# Tuning an antibody against a TRASH domain protein

The starting design was an antibody Fv, a pair of heavy-chain and light-chain variable domains. Its target was a TRASH domain-containing protein from the PVC group of bacteria, and the sequence used may be just one domain of that protein. At the outset, the model could not place the antibody on it with any confidence.

Target: MKILQLTAFLALSGSLLFTSSCGEAVSAKPYPLDTCLVSGEKLGEMGAPVVINHEGQEIKFCCKSCLPDFKEDPAKYLKKLTEKKD

Starting design: VH: QVQLQQPGTDLVKPGASVKLSCKASGYTSTHVGLHWVKQRPGQGLEWIGNIFLNKGYTNQNEKFKNKATLTVDKSSSTAYMHLSSLTSEDSAVYYCAIPRQIDNYWGQGTTLTVSS VL: DIVMTQSQKFMSTSVGDRVSVTCKASQNVNNYLAWYQQKPGQSPKALIYSASKRHSGVPDRFTGSGSGTDFTLTISDVQSEDLTEYFCEQRYTEPYTFGGGTKLEIK

In silico complex, binder last:
């Protein structure tokens, strides 16, 4: 059966300056994993995930303490986004 | 299984400092956040902060930034909380915890008494 | 800081009854809400995570419900060992905060 909704949800809309800053990250590609990019822990286990926009890619972490590791070497972690995970 | 070992009691004088310990064992994750929680008699629970046992990164409640310093000895998997300038308001039970959604582990708590 | 309010500090109930403990957040915490039980002289015991999911080993009589700002822990068929204190905690944003507690007492 077709499970493919491969259509990346594009987000080319920079015209809504008056909608609040609580909107989703503009033009960010959605985060494809259900785990923290740094620790590999399932998201939500330590509370609400931390979300950032890194160069047009939405990234999620289990907690704020993962940010320093990510910022020290983003490429080390970003390659996980191209790997399939169980 | 995860175990968190804390000393049962500590008695200190006002103005002094104390270093409370929490030895963690049995955890399988390399990214383990250990939390500290304060409970005064008849009061609710207060989150002090957490420390990650692998890298020593901390997050703290601003209320406790000038009171508590969190550290870890990675070789012994022991977390420490240093409390400074003790007053009677610091008399409480202090818990360490690993509060994961699936598994939630608490130490038995250390009862700290600050008394002249 | 998100204030967690348990408006009733004490609630009277009887063994076999159904009782509901409420917890209100000062702002949205989605479902990042936990419930704890604490018996005198003991550390807290986790009952509920993600607002409605029971931790392992927690009896079926404990049910969590709610989302956003209004949450409820319901204990059906209250047992004598349930007559103790309950706290909610939000883990949506730091600092994580707890409710003030609700003690269940024998009627």
């Amino acid at each position: 059966m077709k499970i493919l909704q491969l259509t990346a949800f594009l987000a080319l809309s920079g015209s809504l300056l008056f909608t609040s800053s609580c909107g989703e990250a503009v033009s960010a590609k959605p985060y494809p994993l259900d785990t923290c990019l740094v620790s590999g822990e399932k998201l939500g286990e330590m509370g609400a995930p931390v979300v950032i926009n890194h160069e047009g890619q939405e990234i999620k972490f289990c907690c704020k303490s993962c940010l320093p590791d990510f910022k020290e070497d983003p490429a080390k972690y970003l390659k996980k986004l191209t790997e399939k995970k169980d | 299984q995860v175990q968190l070992q804390q000393p049962g009691t500590d008695l200190v004088k006002p103005g002094a400092s104390v270093k409370l310990s929490c030895k963690a064992s049995g955890y399988t994750s390399t990214h383990v956040g250990l939390h500290w929680v304060k409970q005064r008699p008849g009061q609710g629970l207060e989150w002090i902060g957490n420390i990650f046992l692998n890298k020593g990164y901390t997050n703290q409640n601003e209320k406790f930034k000038n009171k508590a310093t969190l550290t870890v000895d990675k070789s012994s998997s022991t977390a420490y909380m240093h409390l400074s300038s003790l007053t009677s308001e610091d008399s409480a039970v202090y818990y360490c915890a690993i509060p994961r959604q699936i598994d939630n582990y608490w130490g038995q708590g250390t009862t700290l008494t600050v008394s002249s | 800081d998100i204030v967690m309010t348990q408006s009733q500090k004490f609630m009277s109930t009887s063994v076999g009854d159904r009782v509901s403990v409420t917890c209100k957040a000062s702002q949205n915490v989605n479902n990042y809400l936990a419930w704890y039980q604490q018996k005198p002289g003991q550390s807290p015991k986790a009952l509920i995570y993600s607002a409605s999911k029971r931790h392992s080993g927690v009896p079926d009589r404990f049910t969590g419900s709610g989302s956003g700002t209004d949450f409820t822990l319901t204990i059906s068929d209250v047992q004598s060992e349930d007559l103790t204190e309950y706290f909610c905690e939000q883990r949506y944003t730091e600092p994580y905060t707890f409710g003030g507690g609700t003690k269940l007492e024998i009627k």

Every structure and effect on binding described here came from computation, not experiment. Residues are numbered sequentially along each chain, not by an antibody numbering scheme.

## Step 1: Heavy-chain H31V/I102T

With heavy-chain H31V/I102T, the antibody was predicted to grip the target better. It now had a definite pose, with Val31 in CDR-H1 lying against the target's Glu41 and Met46, and Thr102 in CDR-H3 grazing the target's Glu45.

A small hydrophobic valine plausibly suits methionine, and threonine offers a hydroxyl to an acidic neighbor, but the gain could not be assigned to either mutation alone. Both were kept.

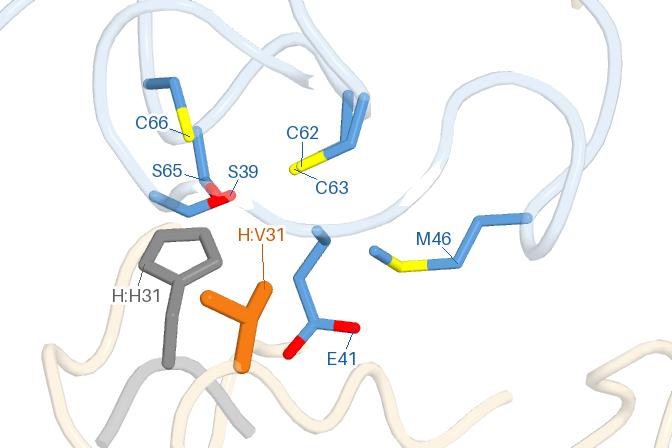
Heavy-chain H31V, with the old side chain in gray, the new one in orange and target residues, including Glu41 and Met46, in blue. Only one of the repeated predictions is pictured each time, with dashes for its possible hydrogen bonds; only those that persist from model to model count as bonds in the text.

## Step 2: Light-chain E94Y

When light-chain E94Y was introduced, predicted binding weakened. Glu94 in CDR-L3 had formed a salt bridge with the target's Lys64. Tyrosine still touched that lysine but had no charge to pair with it.

Light-chain Tyr96 gained a hydrogen bond to the backbone of the target's Met46, apparently too little compensation. Glu94 stayed.

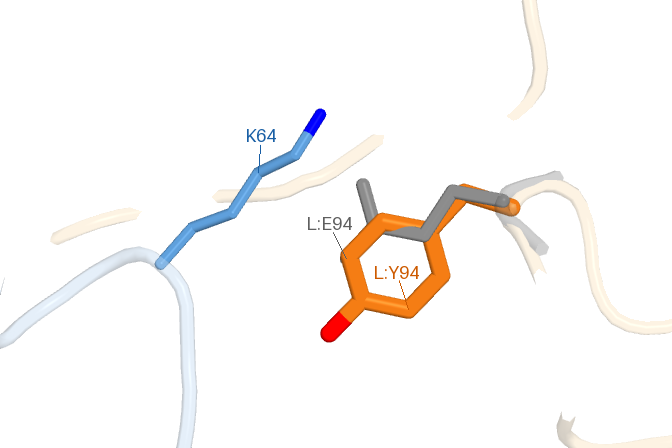
Light-chain E94Y beside the target's Lys64.

## Step 3: Heavy-chain F52D and light-chain Y96L

The variant with heavy-chain F52D and light-chain Y96L had a predicted affinity similar to that of the best design so far. Phe52 in CDR-H2 had touched the target's Met46, Cys63 and Ser65, whereas the smaller aspartate reached only Ser65. In CDR-L3, Tyr96 had brushed the target's Met46, and leucine made no lasting contact.

Heavy-chain Val31 shifted from the target's Glu41 to Ser39, and light-chain Tyr92 left the target's Ala48. The contacts did not explain why these losses cost so little. Neither mutation was kept.

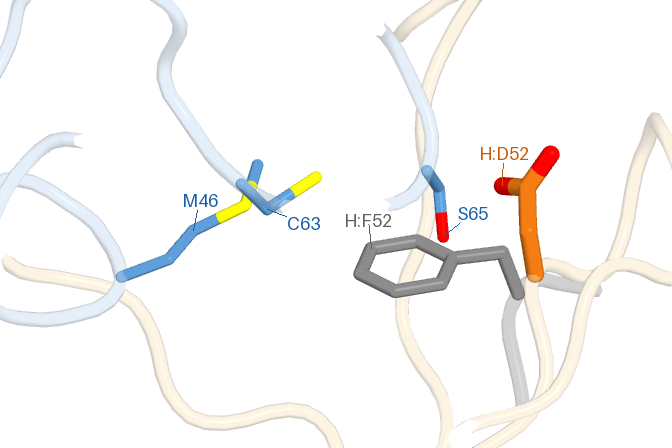
Heavy-chain F52D near the target's Met46, Cys63 and Ser65.

## Step 4: Heavy-chain F52D and light-chain Y96W

Upon heavy-chain F52D and light-chain Y96W, the complex was predicted to form more readily. Asp52 again gave up phenylalanine's contacts, only skimming the target's Ser65, and heavy-chain Val31 made the same shift. Trp96, however, settled against the target's Met46, which tyrosine had only brushed.

This variant differed from the previous one only at light-chain position 96, so tryptophan outperformed leucine there, probably because its broad ring could reach the methionine. Both mutations were carried forward.

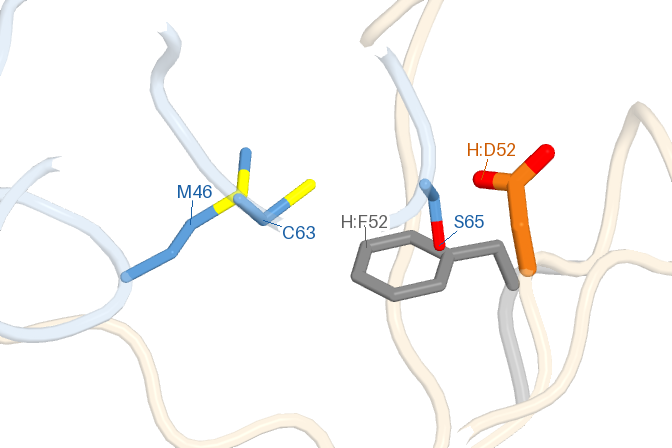
Heavy-chain F52D in the Y96W variant, with the target's Met46, Cys63 and Ser65.

## Step 5: Heavy-chain Y57D/T102I

Under heavy-chain Y57D/T102I, modelled binding was worse. Tyr57 in CDR-H2 had rested on a target helix at Ser65 and Pro68 while hydrogen bonding to Asp69. Aspartate retained only the Ser65 contact.

In the best design so far, Thr102 hydrogen bonded to the target's Glu45 through both backbone and side chain. Isoleucine lost both bonds. Heavy-chain Asp52 and Lys55 gained hydrogen bonds to the target's Ser65, but these apparently fell short, and the pair was dropped.

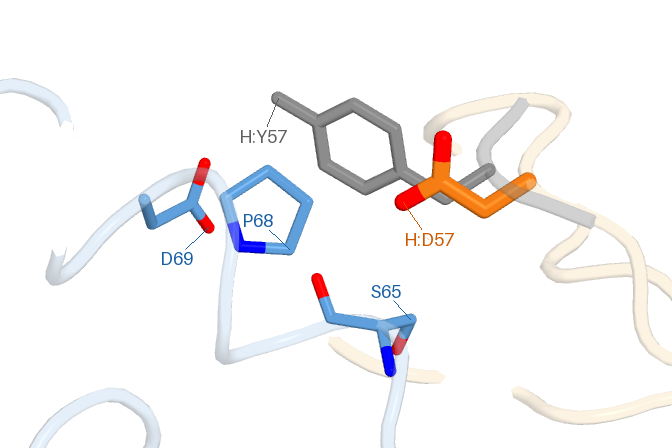
Heavy-chain Y57D facing the target's Ser65, Pro68 and Asp69.

## Step 6: Heavy-chain Q101R

Once heavy-chain Q101R was introduced, the predicted interaction weakened. Gln101 in CDR-H3 had fitted along a target loop, bonding to the backbone of Gly44 and pairing backbone to backbone with Glu45. Arginine traded those bonds for a salt bridge and a different hydrogen bond with Glu45, and also touched the target's Lys42.

Meanwhile, heavy-chain Thr102 lost its bonds to Glu45, and heavy-chain Val31 left the target's Met46. Despite new contacts from light-chain Arg91, the added charge pair seemed not to repay the disrupted network. Gln101 was retained.

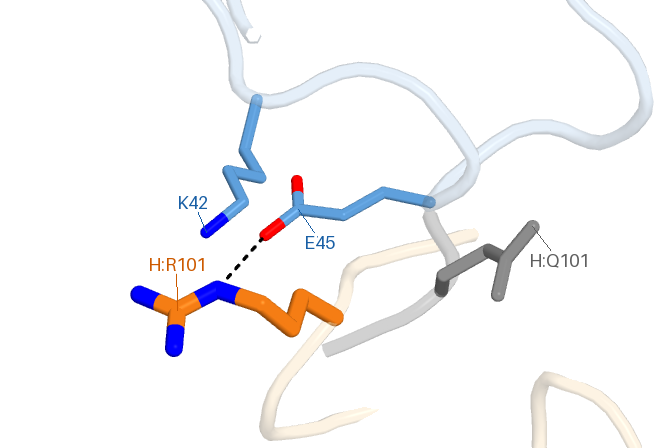
Heavy-chain Q101R with the target's Lys42 and Glu45, the old binder laid onto the new pose.

## Step 7: Heavy-chain Y57N and light-chain Y32D

With heavy-chain Y57N and light-chain Y32D, the antibody was expected to grip the target far worse. The model no longer found a reliable pose.

Tyr57 had covered the target's helix, while Tyr32 in CDR-L1 had lain over the target's Gly47 and Ala48. Flat rings suit such small residues, and replacing both tyrosines with short polar side chains may have removed two supports at once. Their separate costs were unresolved, and both tyrosines stayed.

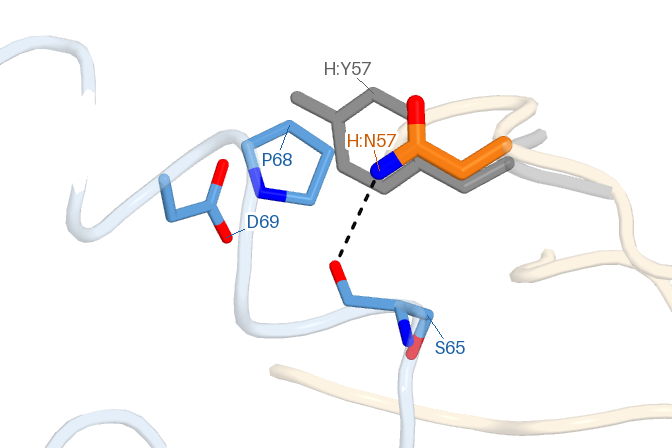
Heavy-chain Y57N, shown with the target's Ser65, Pro68 and Asp69.

## Step 8: Heavy-chain Y57D

When heavy-chain Y57D was introduced alone, computed binding weakened. Aspartate again touched the target's Ser65 but lost Pro68 and the hydrogen bond to Asp69, although heavy-chain Lys55 gained a bond to the Ser65 backbone.

Tyrosine's ring and hydroxyl probably suit a proline next to an acid better than a short, negatively charged side chain does. The mutation was dropped. Since it hurt by itself, step 5 could not establish a cost for T102I.

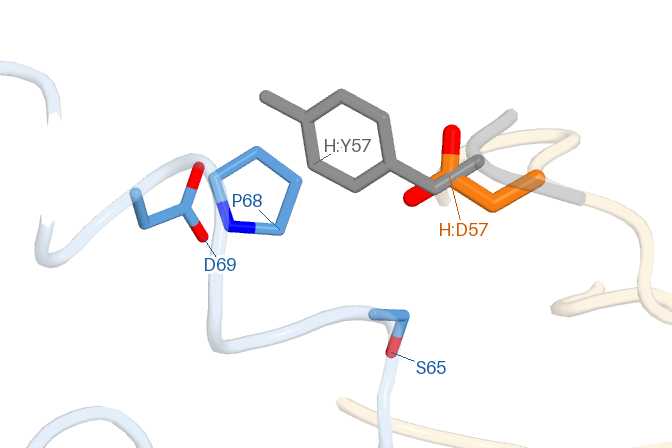
Heavy-chain Y57D alone, beside the target's Ser65, Pro68 and Asp69.

## Step 9: Heavy-chain Y57D/Q101K

The heavy-chain Y57D/Q101K variant had lower predicted affinity than the best design so far. Asp57 again reached only the target's Ser65. Lys101 preserved the backbone pairing with the target's Glu45 but lost glutamine's bond to the target's Gly44, and heavy-chain Thr102 let go of Glu45 entirely.

Both positive residues tried at position 101 thus coincided with Thr102 losing its bonds, though Y57D could have accounted for this decline by itself. Neither mutation was kept.

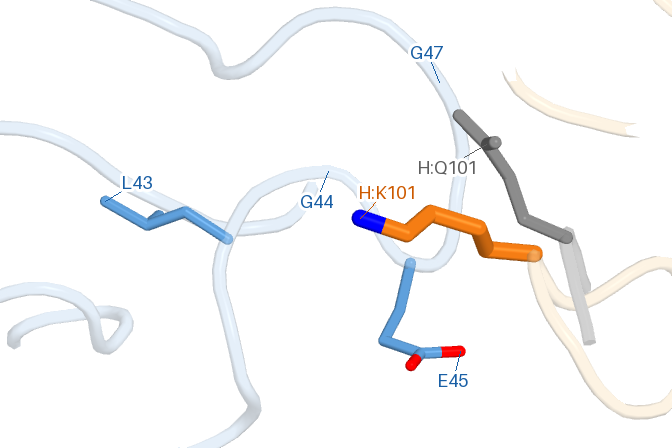
Heavy-chain Q101K along the target's Leu43, Gly44, Glu45 and Gly47.

## Step 10: Heavy-chain Y57Q/R100Y

Upon heavy-chain Y57Q/R100Y, the modelled complex formed less readily. Gln57, like aspartate, held the target's Ser65 but missed Pro68 and Asp69. Arg100 in CDR-H3 had made a salt bridge with the target's Glu41, which tyrosine exchanged for contact with the target's Met46.

Either loss could have been responsible, and extra hydrogen bonds from CDR-H2 to Ser65 did not rescue the variant. It was set aside.

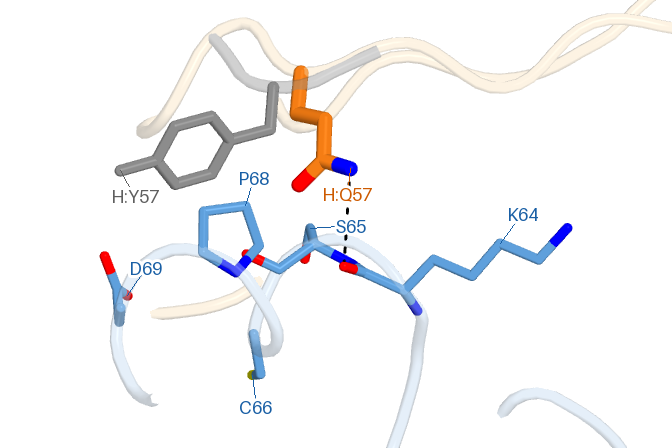
Heavy-chain Y57Q by the target's Lys64, Ser65, Cys66, Pro68 and Asp69.

## Step 11: Heavy-chain R100M and light-chain E94I

Under heavy-chain R100M and light-chain E94I, predicted binding was far worse. The antibody's placement became uncertain, so no new contacts could be trusted.

Arg100 had paired with the target's Glu41, and Glu94 with the target's Lys64. Hydrophobic replacements could form neither salt bridge, suggesting that these charge pairs together helped to orient the antibody. Both mutations were discarded.

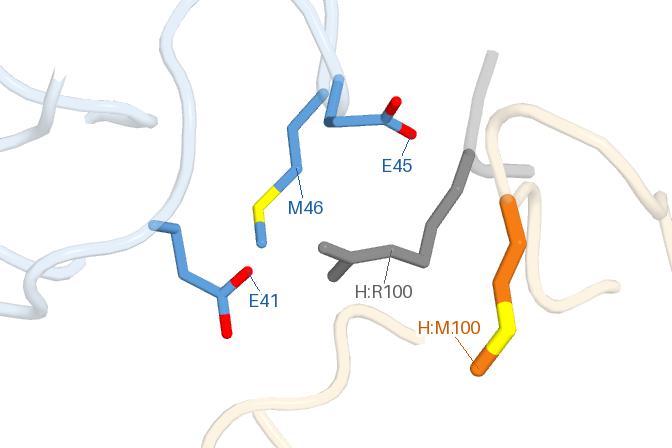
Heavy-chain R100M with the target's Glu41, Glu45 and Met46, the variant laid onto the earlier design's pose.

## Step 12: Heavy-chain S29E and light-chain Y32M

Once heavy-chain S29E and light-chain Y32M were introduced, the computed interaction weakened sharply. Ser29 in CDR-H1 had hydrogen bonded to the target's Glu41. Glutamate lost that bond and put one acid against another.

Met32 maintained tyrosine's contacts with the target's Gly47 and Ala48, though light-chain Tyr92 slipped off Ala48. Charge repulsion was a plausible cause, but the methionine could not be cleared. Neither was kept.

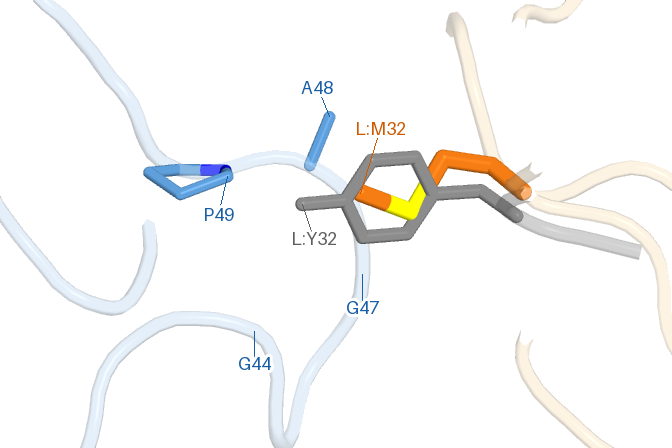
Light-chain Y32M over the target's Gly44, Gly47, Ala48 and Pro49.

## Step 13: Heavy-chain R100M

With heavy-chain R100M alone, the antibody was predicted to grip the target worse. The salt bridge to the target's Glu41 disappeared, and methionine found no consistent partner. Despite some new contacts, the losses spread: heavy-chain Val31 left the target's Met46, Tyr57 lost its bond to the target's Asp69, and Gln101 lost its backbone pairing with the target's Glu45.

Arg100 therefore seemed to steady the wider interface, and it stayed. The steeper drop in step 11 suggested that light-chain E94I had added its own cost.

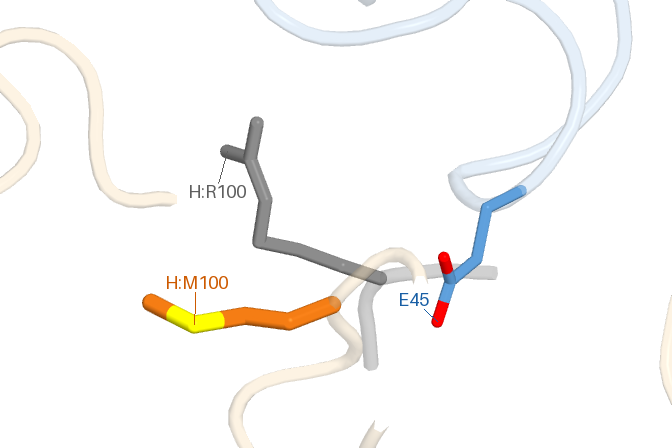
Heavy-chain R100M near the target's Glu45, the old binder laid onto the new pose.

## Step 14: Heavy-chain D52Q/N59V

When heavy-chain D52Q/N59V was introduced, predicted binding fell steeply. Both positions lie in CDR-H2. Asp52 had skimmed the target's Ser65, while the longer glutamine bonded to the target's Asp69. Val59 kept asparagine's contact with the target's Lys64 and added Ser65.

Heavy-chain Tyr57 left Ser65 and switched its hydrogen bond from Asp69 to the target's Glu72, and heavy-chain Val31 lost the target's Met46. The new contacts seemed to come at the price of a poorer fit along the helix. The pair was dropped.

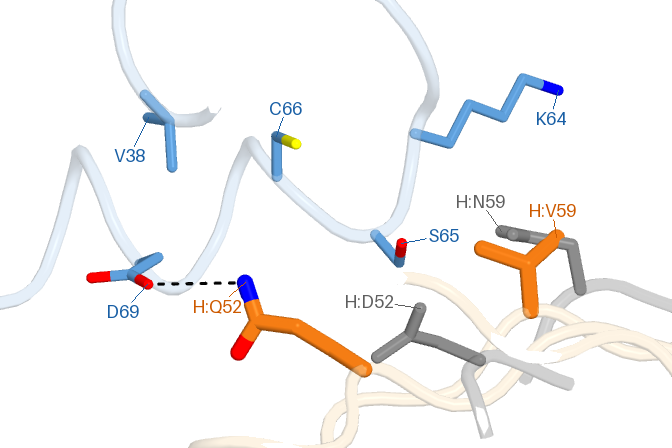
Heavy-chain D52Q/N59V with the target's Val38, Lys64, Ser65, Cys66 and Asp69.

## Step 15: Heavy-chain G33L

The heavy-chain G33L variant had higher predicted affinity than the best design so far. Gly33 in CDR-H1 had made no lasting contact. Leucine reached the target's Met46 and Cys63, probably filling empty space over the hydrophobic patch that heavy-chain Phe52 had once touched.

Nearby, heavy-chain Thr30 took over the contact with the target's Ser39 from Val31 and the bonding to the target's Glu41 from Ser29. Heavy-chain Asp52 gained a hydrogen bond to the target's Ser65. Leu33 was carried forward.

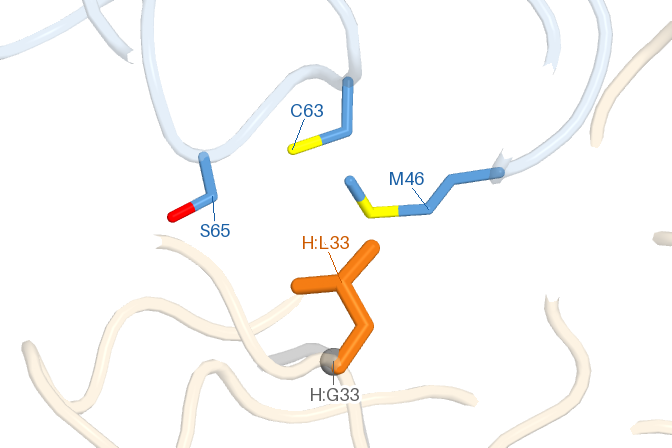
Heavy-chain G33L beside the target's Met46, Cys63 and Ser65.

## Step 16: Light-chain R91S

Upon light-chain R91S, the complex was predicted to form about as readily as before. Arg91 in CDR-L3 had bonded backbone to backbone with the target's Ala48, and serine did the same. A bond between main chains can survive a change of side chain, which likely explained the tolerance. With no clear gain, Arg91 stayed.

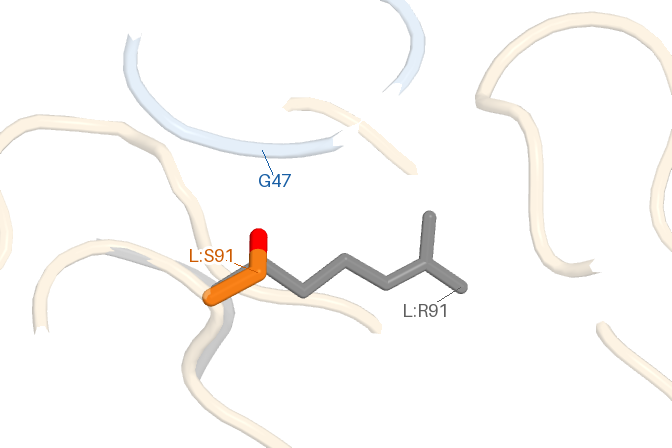
Light-chain R91S near the target's Gly47.

## Step 17: Light-chain V29I/R91S

Under light-chain V29I/R91S, modelled binding was essentially unaffected. Neither valine nor isoleucine at position 29 in CDR-L1 made a persistent target contact, and Ser91 again preserved the backbone bond to the target's Ala48. Light-chain Tyr92 lost its contact with Ala48 at no evident cost. Neither mutation was adopted.

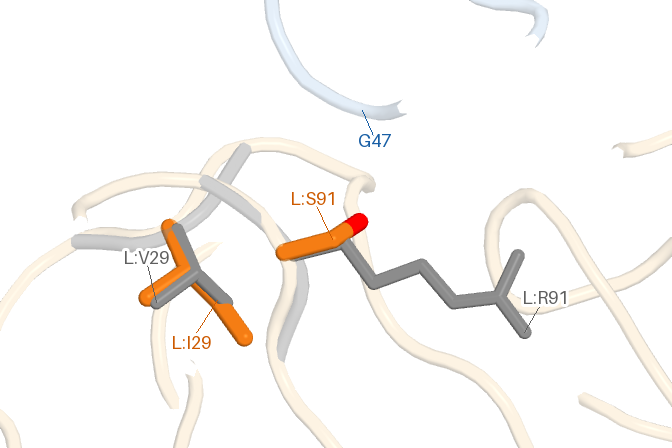
Light-chain V29I/R91S with the target's Gly47.

## Step 18: Heavy-chain R100E

Once heavy-chain R100E was introduced, the predicted interaction weakened greatly. Arginine's salt bridge with the target's Glu41 was gone, and glutamate only grazed the target's Met46. Heavy-chain Thr30 also lost its hold on the target's Ser39 and Glu41.

Reversing the charge probably replaced attraction with repulsion near the acidic loop bearing Glu41 and Glu45. Arg100 was retained.

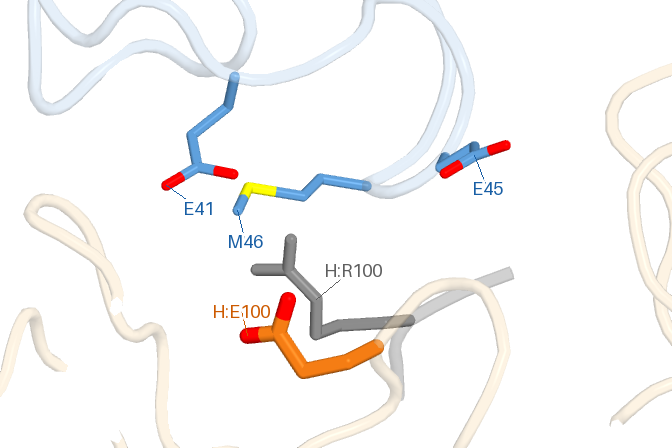
Heavy-chain R100E near the target's Glu41, Glu45 and Met46.

## The resulting design

The best design overall came from step 15 and carried heavy-chain H31V/G33L/F52D/I102T and light-chain Y96W. Its predicted binding was far better than that of the starting design, and its interface was modelled with confidence.

Final design: VH: QVQLQQPGTDLVKPGASVKLSCKASGYTSTVVLLHWVKQRPGQGLEWIGNIDLNKGYTNQNEKFKNKATLTVDKSSSTAYMHLSSLTSEDSAVYYCAIPRQTDNYWGQGTTLTVSS VL: DIVMTQSQKFMSTSVGDRVSVTCKASQNVNNYLAWYQQKPGQSPKALIYSASKRHSGVPDRFTGSGSGTDFTLTISDVQSEDLTEYFCEQRYTEPWTFGGGTKLEIK

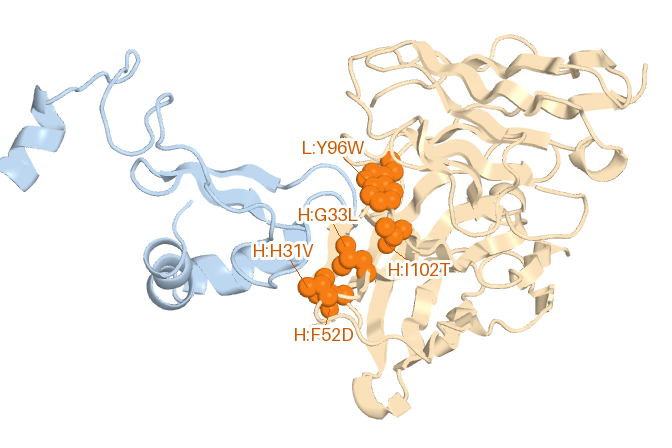
The whole final complex, with the target in pale blue, the antibody in pale orange and the side chains that differ from the start as orange spheres.

## What this target wants from a binder

The predictions favored hydrophobic cover around the target's Met46, Cys62 and Cys63, supplied by heavy-chain Val31 and Leu33 and light-chain Trp96. They also favored two complementary charges: heavy-chain Arg100 for the target's Glu41, and light-chain Glu94 for the target's Lys64.

Along the target's Gly44 and Glu45, the preferred arrangement used neutral hydrogen bonding from heavy-chain Gln101 and Thr102. On the helix, heavy-chain Tyr57 provided a ring for the target's Pro68 and a hydroxyl for Asp69, with heavy-chain Asp52 bonding to Ser65 and Lys55 pairing with Asp69. Light-chain Tyr32 covered the target's Gly47, Ala48 and Pro49, though its importance was never isolated. Light-chain position 91 worked through its backbone and accepted serine as well as arginine.

The predictions argued against removing either the Arg100 or the Glu94 salt bridge, bringing acids close to the target's Glu41, or shrinking heavy-chain Tyr57. They also disfavored new contacts that displaced a working network, as arginine did at heavy-chain position 101.